# Designing a nanobody against ZapA

The surface this nanobody covers on ZapA, a bacterial cell division protein, is one face of a helix, together with the loop that follows it and a neighbouring strand and turn. It mixes charged side chains with small hydrophobic patches.

The target, from a candidate-phyla bacterium: MSSRVELTLLGQTLTVRTEASEGYVRTLARYLETRVATLHESGVQDPSKALLLAALDITDELFRAREDKDKTAGDVGARLGALLTLLEQATPKPP

The starting nanobody: EVQLVESGGGLVQAGGSLRLSCVASGITVSTSYLAWYRQPPGNERDWVATIGTLGTEYADSVKGRFTVSRDNAKNTLYLQMNSLEPEDTATYYCWDFGNNIWGQGTLVTVSS

The predicted pose of the binder on its target:
């Protein structure tokens, strides 16, 4: 059963239809606003640029999190990981 | 038309307090994503704090000393500044993220 969650995110009022809880949706929105704030602190003032960089940063975090799960999922990730490591150093981890 | 007008700046001794105001028109402060920035003399503009409906964030240099709040009835954003240091000397600006609009600024001078 889906529900409607209304929230104001970065000054924009949104209605989200989701089966997730209202609290969870607000947690996601808060996370995004927090990431935008860190970009402001590092000198990114333009709103459109800050949003794009926040999206890119979160996407990078997602890809790194997926790589971590792959490495811990049973069989050692010997296939692809080993090939990429031999060509370069290990696929990027957070520095 | 969106306008932001800062006030409340002035000369204060180190350790003192000031409260800045930003009166808004053309936007609704209670649903806006707003920030305070400051520009020290001869330097770039630095982020100070942000407030939205989901919470607030502060720069590390002001945490515990500065507090952002809103008065929705007056459509006004506030910055309460306590334990002021000479390094807090700057022109303070409020900023509306959604429209990318800045106020004219209010000068705060902290003397030792």
């Amino acid at each position: 059963m889906s529900s409607r969650v209304e929230l104001t995110l970065l000054g924009q009022t949104l209605t989200v239809r989701t089966e997730a809880s209202e609290g969870y949706v607000r947690t996601l929105a808060r996370y995004l606003e927090t990431r935008v704030a860190t970009l402001h602190e590092s000198g990114v003032q333009d709103p459109s640029k800050a949003l794009l960089l926040a999206a890119l940063d979160i996407t990078d975090e997602l890809f790194r999190a997926r790589e971590d799960k792959d490495k811990t999922a049973g069989d050692v990730g010997a296939r692809l990981g080993a090939l990429l490591t031999l060509l370069e150093q290990a696929t990027p981890k957070p520095p | 038309e969106v306008q932001l007008v800062e006030s409340g700046g002035g000369l204060v001794q180190a350790g003192g307090s000031l409260r800045l105001s930003c009166v808004a028109s053309g936007i609704t402060v209670s649903t806006s994503y707003l920030a305070w920035y400051r520009q020290p003399p001869g330097n770039e503009r630095d982020w100070v704090a942000t407030i939205g409906t989901l919470g607030t964030e502060y720069a590390d240099s002001v945490k515990g000393r500065f507090t952002v709040s809103r008065d929705n009835a007056k459509n006004t954003l506030y910055l309460q500044m306590n334990s002021l240091e000479p390094e807090d000397t700057a022109t303070y600006y409020c900023w509306d993220f959604g429209n990318n609009i800045w106020g004219q600024g209010t000068l705060v001078t902290v003397s030792s």

Residues are numbered sequentially along each chain, not by an antibody scheme. All structures and changes in binding here come from computation, not experiment.

At the start, the binder's CDR2 lies by target Thr8 and helix residues Arg30 to Ala37, its CDR1 meets Leu10 and Glu33, and its CDR3 covers Leu10, His40 and Pro47. Framework residues reach Glu41 and Gln45. Each design makes substitutions in the template, the best binder so far, and is compared with it.

1. With CDR2 Leu54 changed to Ala, predicted engagement of the target wanes. The leucine rests against target Ala29, Arg30 and Glu33, and the variant cannot be placed reliably. A lone methyl group probably covers too little of the helix in this template.

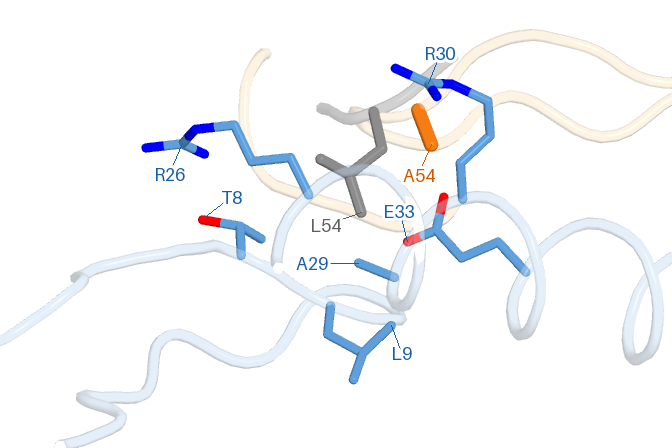
Leu54 to Ala near target Ala29, Arg30 and Glu33, with the old side chain gray, the new one orange and target residues blue. Only one of the repeated predictions is pictured each time, with dashes for its possible hydrogen bonds; a bond that most other predictions lack is treated as absent in the text.

2. Think of Glu57 to Trp, also in CDR2, as a neutral edit for predicted binding. The glutamate's salt bridge to target Arg30 goes, but tryptophan still hydrogen-bonds to Thr34 and spreads over Glu33, Thr34 and Ala37. Broader packing seems to offset the lost charge pair. The template keeps its glutamate.

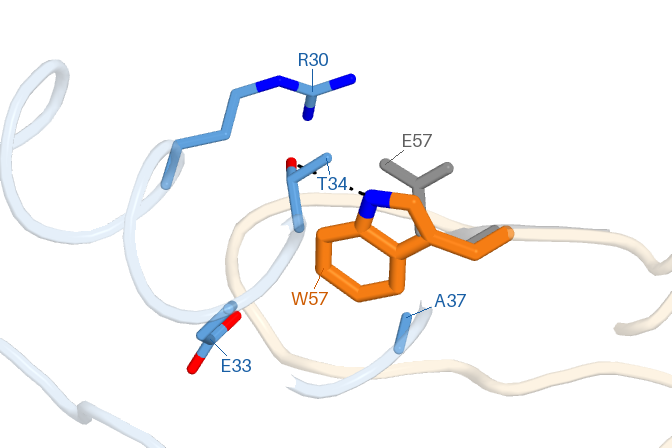
Glu57 to Trp beside target Arg30, Glu33, Thr34 and Ala37.

3. Phe97 to Ile, in CDR3, leaves the binder's modelled hold much looser. The phenylalanine sits among target Leu10, His40 and Pro47, while the variant has no dependable bound position. Isoleucine is hydrophobic too, so the site may need the reach and flat face of a ring.

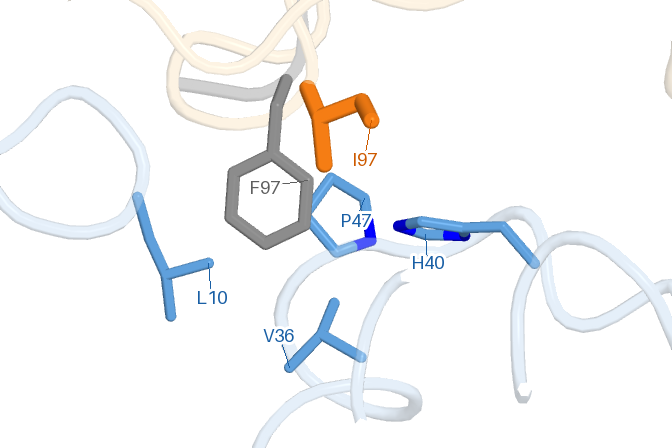
Phe97 to Ile among target Leu10, Val36, His40 and Pro47.

4. When CDR3 Asn100 becomes Gln, predicted engagement falls sharply. Asparagine leans on target Pro47, and with glutamine no convincing complex emerges. The amide is retained, so the extra length may be at fault, though the contacts do not settle this.

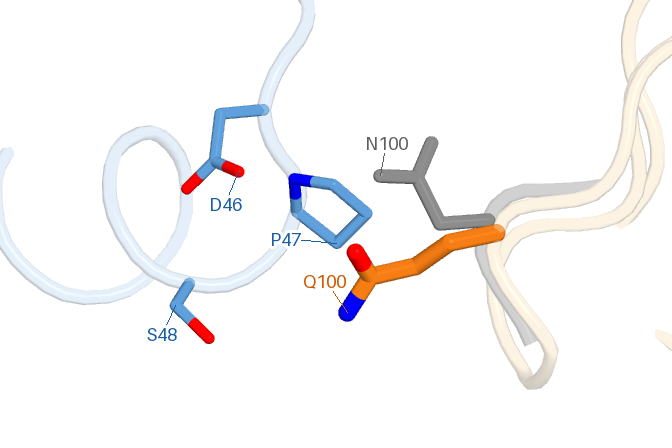
Asn100 to Gln, overlaid on the template's pose, near target Asp46, Pro47 and Ser48.

5. Gly55 to Tyr, in CDR2, amounts to a major downgrade in computed binding. Glycine only grazes target Arg30, and the variant's placement is uncertain. A bulky ring may crowd the helix, or the loop may need backbone angles that glycine adopts most easily.

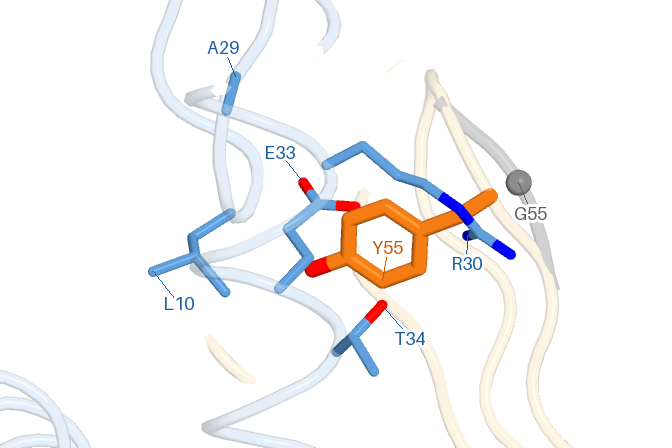
Gly55 to Tyr, overlaid on the template's pose, near target Arg30, Glu33 and Thr34.

6. Ala59 to Arg, at the end of CDR2, leaves the predicted hold tighter. Alanine hardly reaches target Glu41, whereas arginine lies against it. No salt bridge appears, but a positive charge plausibly helps where the binder's Asp60 sits close to that acidic residue. Binder Leu54, Glu57 and Trp95 also add packing. This becomes the template.

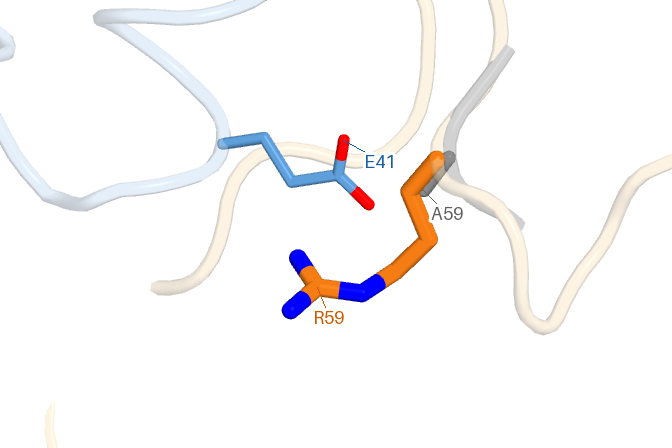
Ala59 to Arg beside target Glu41.

7. Predicted engagement intensifies when Glu57 changes to Tyr. The salt bridge to target Arg30 and hydrogen bond to Thr34 give way to a hydrogen bond with Glu33 and a ring lying across Glu33, Thr34 and Ala37. Binder Tyr33 gains hydrogen bonds to target His40 and the Ala37 backbone, although a few contacts elsewhere lapse. Tryptophan covered the same patch to no advantage in the earlier template, so tyrosine's hydroxyl or smaller size may matter. Tyr57 is carried forward.

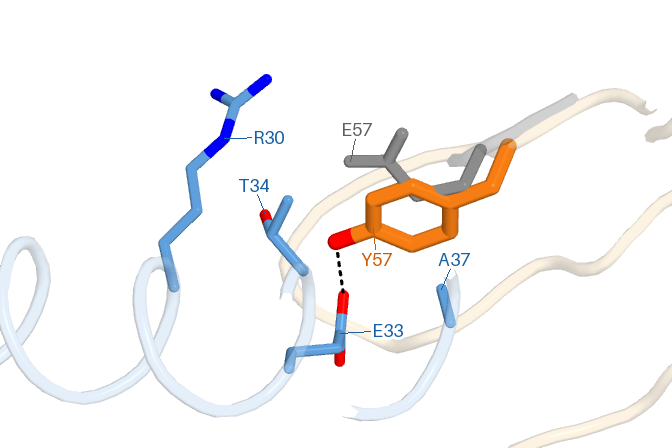
Glu57 to Tyr beside target Arg30, Glu33, Thr34 and Ala37.

8. Count Gly52 to Pro, in CDR2, as a steep downgrade to predicted binding. Glycine just brushes target Glu33, and the proline variant finds no trustworthy fit. Proline restricts the backbone and removes its amide hydrogen, which could distort the loop.

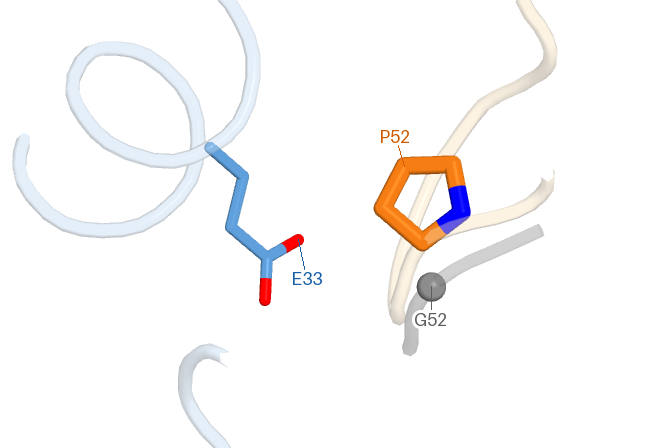
Gly52 to Pro near target Glu33.

9. Gly52 to Thr leaves the modelled hold about as it was. Unlike glycine, threonine presses against target Glu33 and hydrogen-bonds to it, but binder Tyr33 and Leu54 lose contacts with that same residue. The gains and losses appear to cancel. There is evidently room for a side chain here, but Gly52 stays.

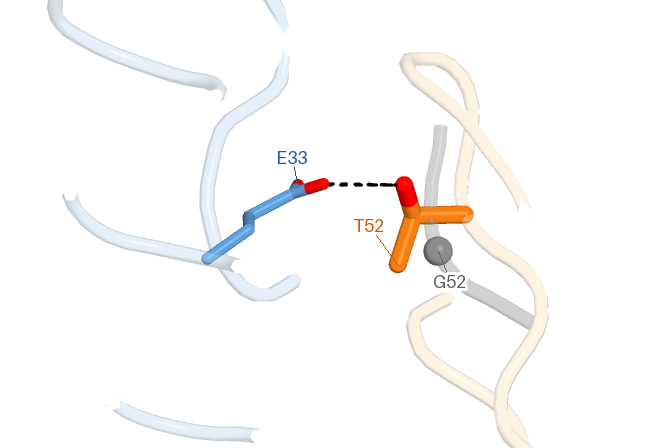
Gly52 to Thr near target Glu33.

10. With CDR3 Gly98 changed to Leu, computed engagement grows. Glycine has no lasting contact with the target, while leucine settles against Gly11. Because that target residue has no side chain, it probably offers exposed backbone for leucine to cover, and no existing contact is sacrificed. Leu98 joins the template.

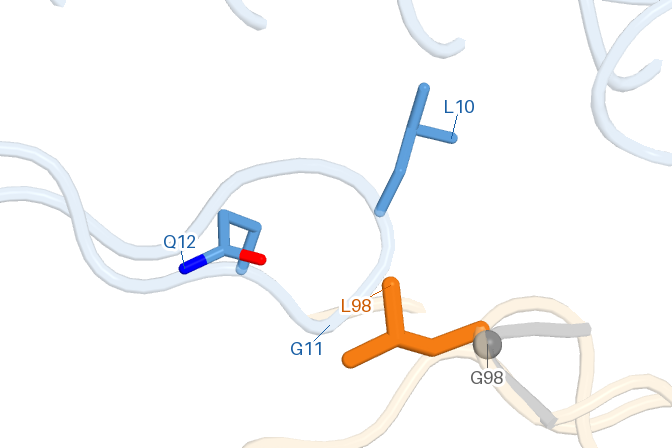
Gly98 to Leu by target Leu10, Gly11 and Gln12.

11. Think of Leu54 to Ile as a downgrade to expected binding. Isoleucine still touches target Ala29, Arg30 and Glu33, but the backbone hydrogen bonds that Leu54 now makes to Arg30 and Glu33 disappear. Farther off, binder Arg59 and Asp60 lose their contacts with target Glu41. Branching next to the backbone may change how the loop seats on the helix.

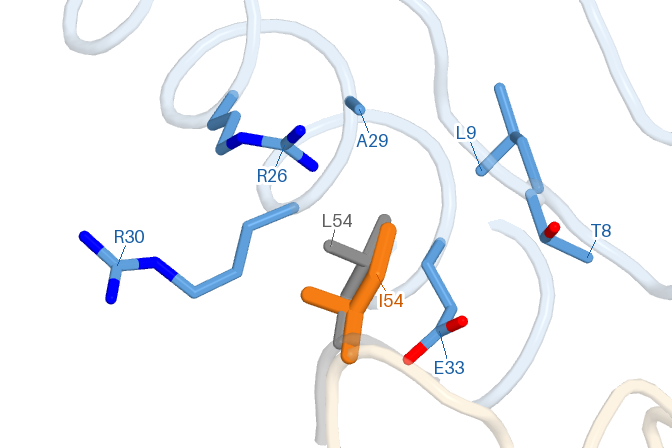
Leu54 to Ile near target Ala29, Arg30 and Glu33.

12. Tyr33 to Thr, in CDR1, leaves the predicted hold far looser. Tyrosine spans target Leu10, Glu33 and His40, hydrogen-bonding to His40 and the Ala37 backbone. Threonine retains only the Leu10 contact. It has a hydroxyl too, but apparently lacks the length to bring it to the helix.

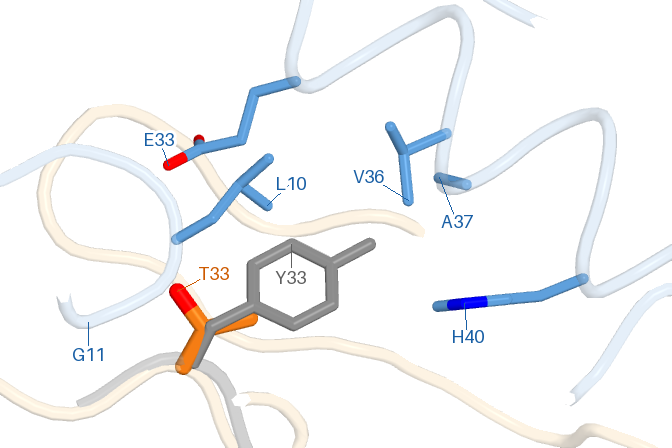
Tyr33 to Thr among target Leu10, Glu33, Ala37 and His40.

13. With Tyr33 to Thr and Arg59 to Ala together, predicted engagement drops steeply. The substitutions remove both the tyrosine's network and the arginine that meets target Glu41, and no reliable arrangement remains. Thr33 alone is already very costly, so the share due to Ala59 is unclear.

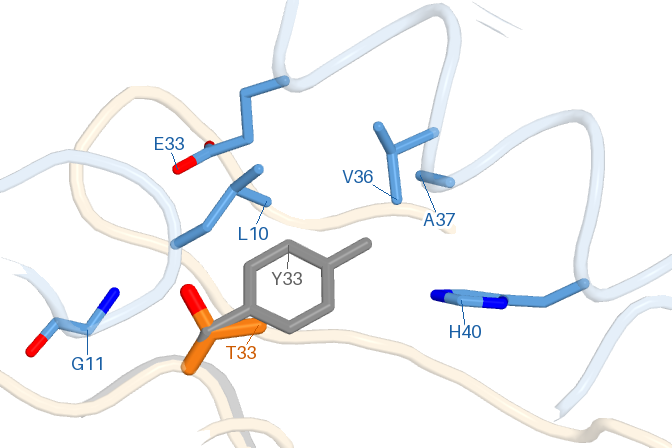
Tyr33 to Thr, overlaid on the template's pose, among target Leu10, Glu33, Ala37 and His40.

14. Thr53 to Asn with Leu54 to Lys, both in CDR2, is a severe downgrade to modelled binding. Thr53 touches target Thr8 and hydrogen-bonds to its backbone, while Leu54 sits on the helix. Neither replacement keeps a stable contact, and the binder shifts position. Lysine's charge may be unwelcome near target Arg30, but the two effects cannot be separated.

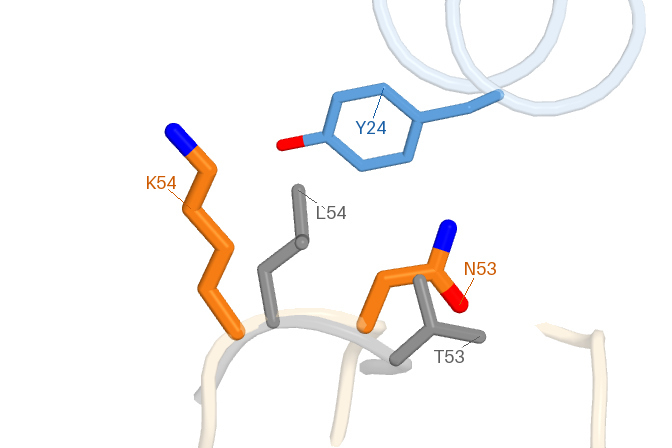
Thr53 to Asn and Leu54 to Lys, with the template overlaid on the variant's pose and target Tyr24 drawn.

15. Ser32 to Arg, in CDR1, leaves the predicted hold essentially unchanged. Both side chains merely skim target Gly11, so the added length and charge seem to find no partner. The template keeps Ser32.

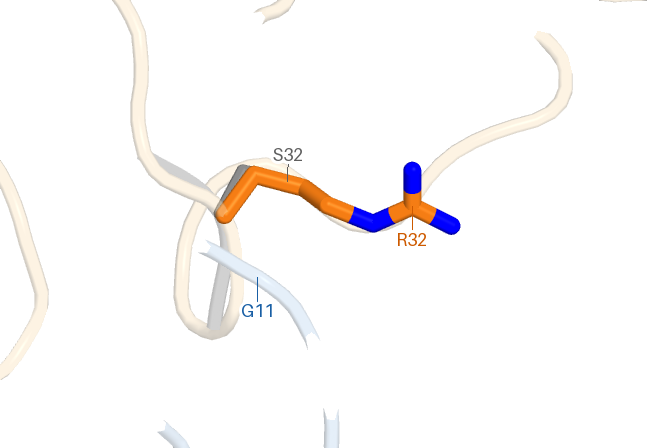
Ser32 to Arg near target Gly11.

16. When Leu54 to Ala is combined with Phe97 to Tyr, predicted engagement strengthens. Tyr97 keeps the ring's contacts with target Leu10, Val36, His40 and Pro47, loses Leu51, and adds a hydrogen bond to the Pro47 backbone. Ala54 covers less of the helix but preserves the backbone hydrogen bonds to Arg30 and Glu33. Binder Thr53 gains a backbone hydrogen bond to Glu33, and Thr31 reaches target Thr8. Ala54 alone hurt the starting nanobody, but the template has since changed and Tyr97 is untested alone, so the credit belongs to the pair. Both are kept.

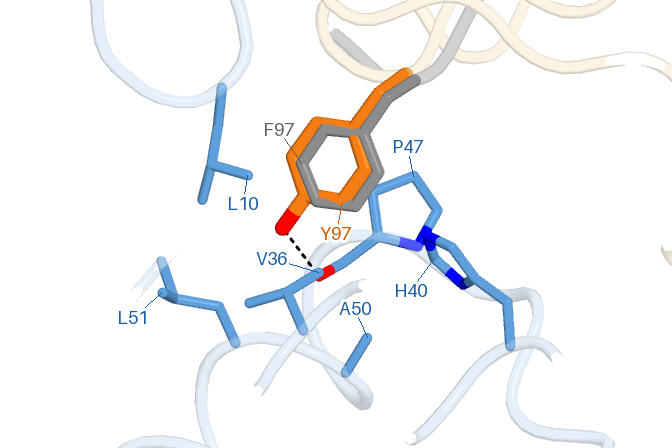
Phe97 to Tyr among target Leu10, Val36, His40 and Pro47.

Design 16 is the best overall, with a confidently modelled interface and predicted binding far better than at the start. It carries Ala54, Tyr57, Arg59, Tyr97 and Leu98.

Its sequence: EVQLVESGGGLVQAGGSLRLSCVASGITVSTSYLAWYRQPPGNERDWVATIGTAGTYYRDSVKGRFTVSRDNAKNTLYLQMNSLEPEDTATYYCWDYLNNIWGQGTLVTVSS

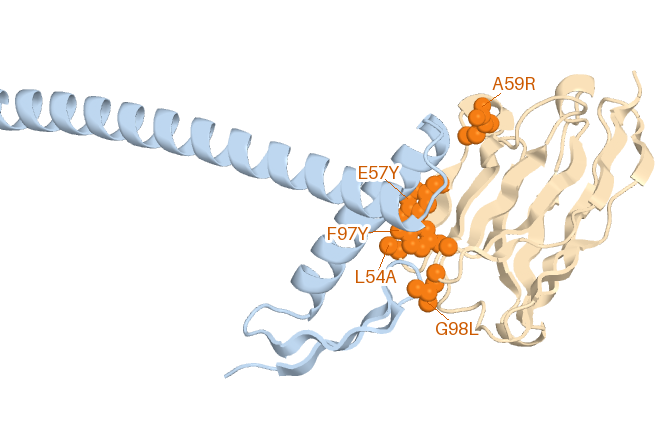
The final complex, with the target pale blue, the binder pale orange and the side chains that differ from the start as orange spheres.

For this ZapA surface, the predictions favor aromatic rings that can also hydrogen-bond. Binder Tyr33 bridges target Leu10 and His40, Tyr57 lies along the helix from Glu33 to Ala37, and a ring at 97 sits between Leu10, His40 and Pro47. The salt bridge to Arg30 appears dispensable. Leucine at binder position 98 is favored for covering the Gly11 turn, as is arginine at 59, although its contact with Glu41 does not persist in the final model.

The predictions also favor a CDR2 whose backbone can hydrogen-bond to target Arg30 and Glu33, with Thr53 against Thr8 and glycine at 55. Binder position 54 takes leucine, or alanine in the final combination. The substitutions to avoid are threonine at 33, proline at 52, isoleucine at 54 or 97, tyrosine at 55, glutamine at 100, and the pairing of Asn53 with Lys54.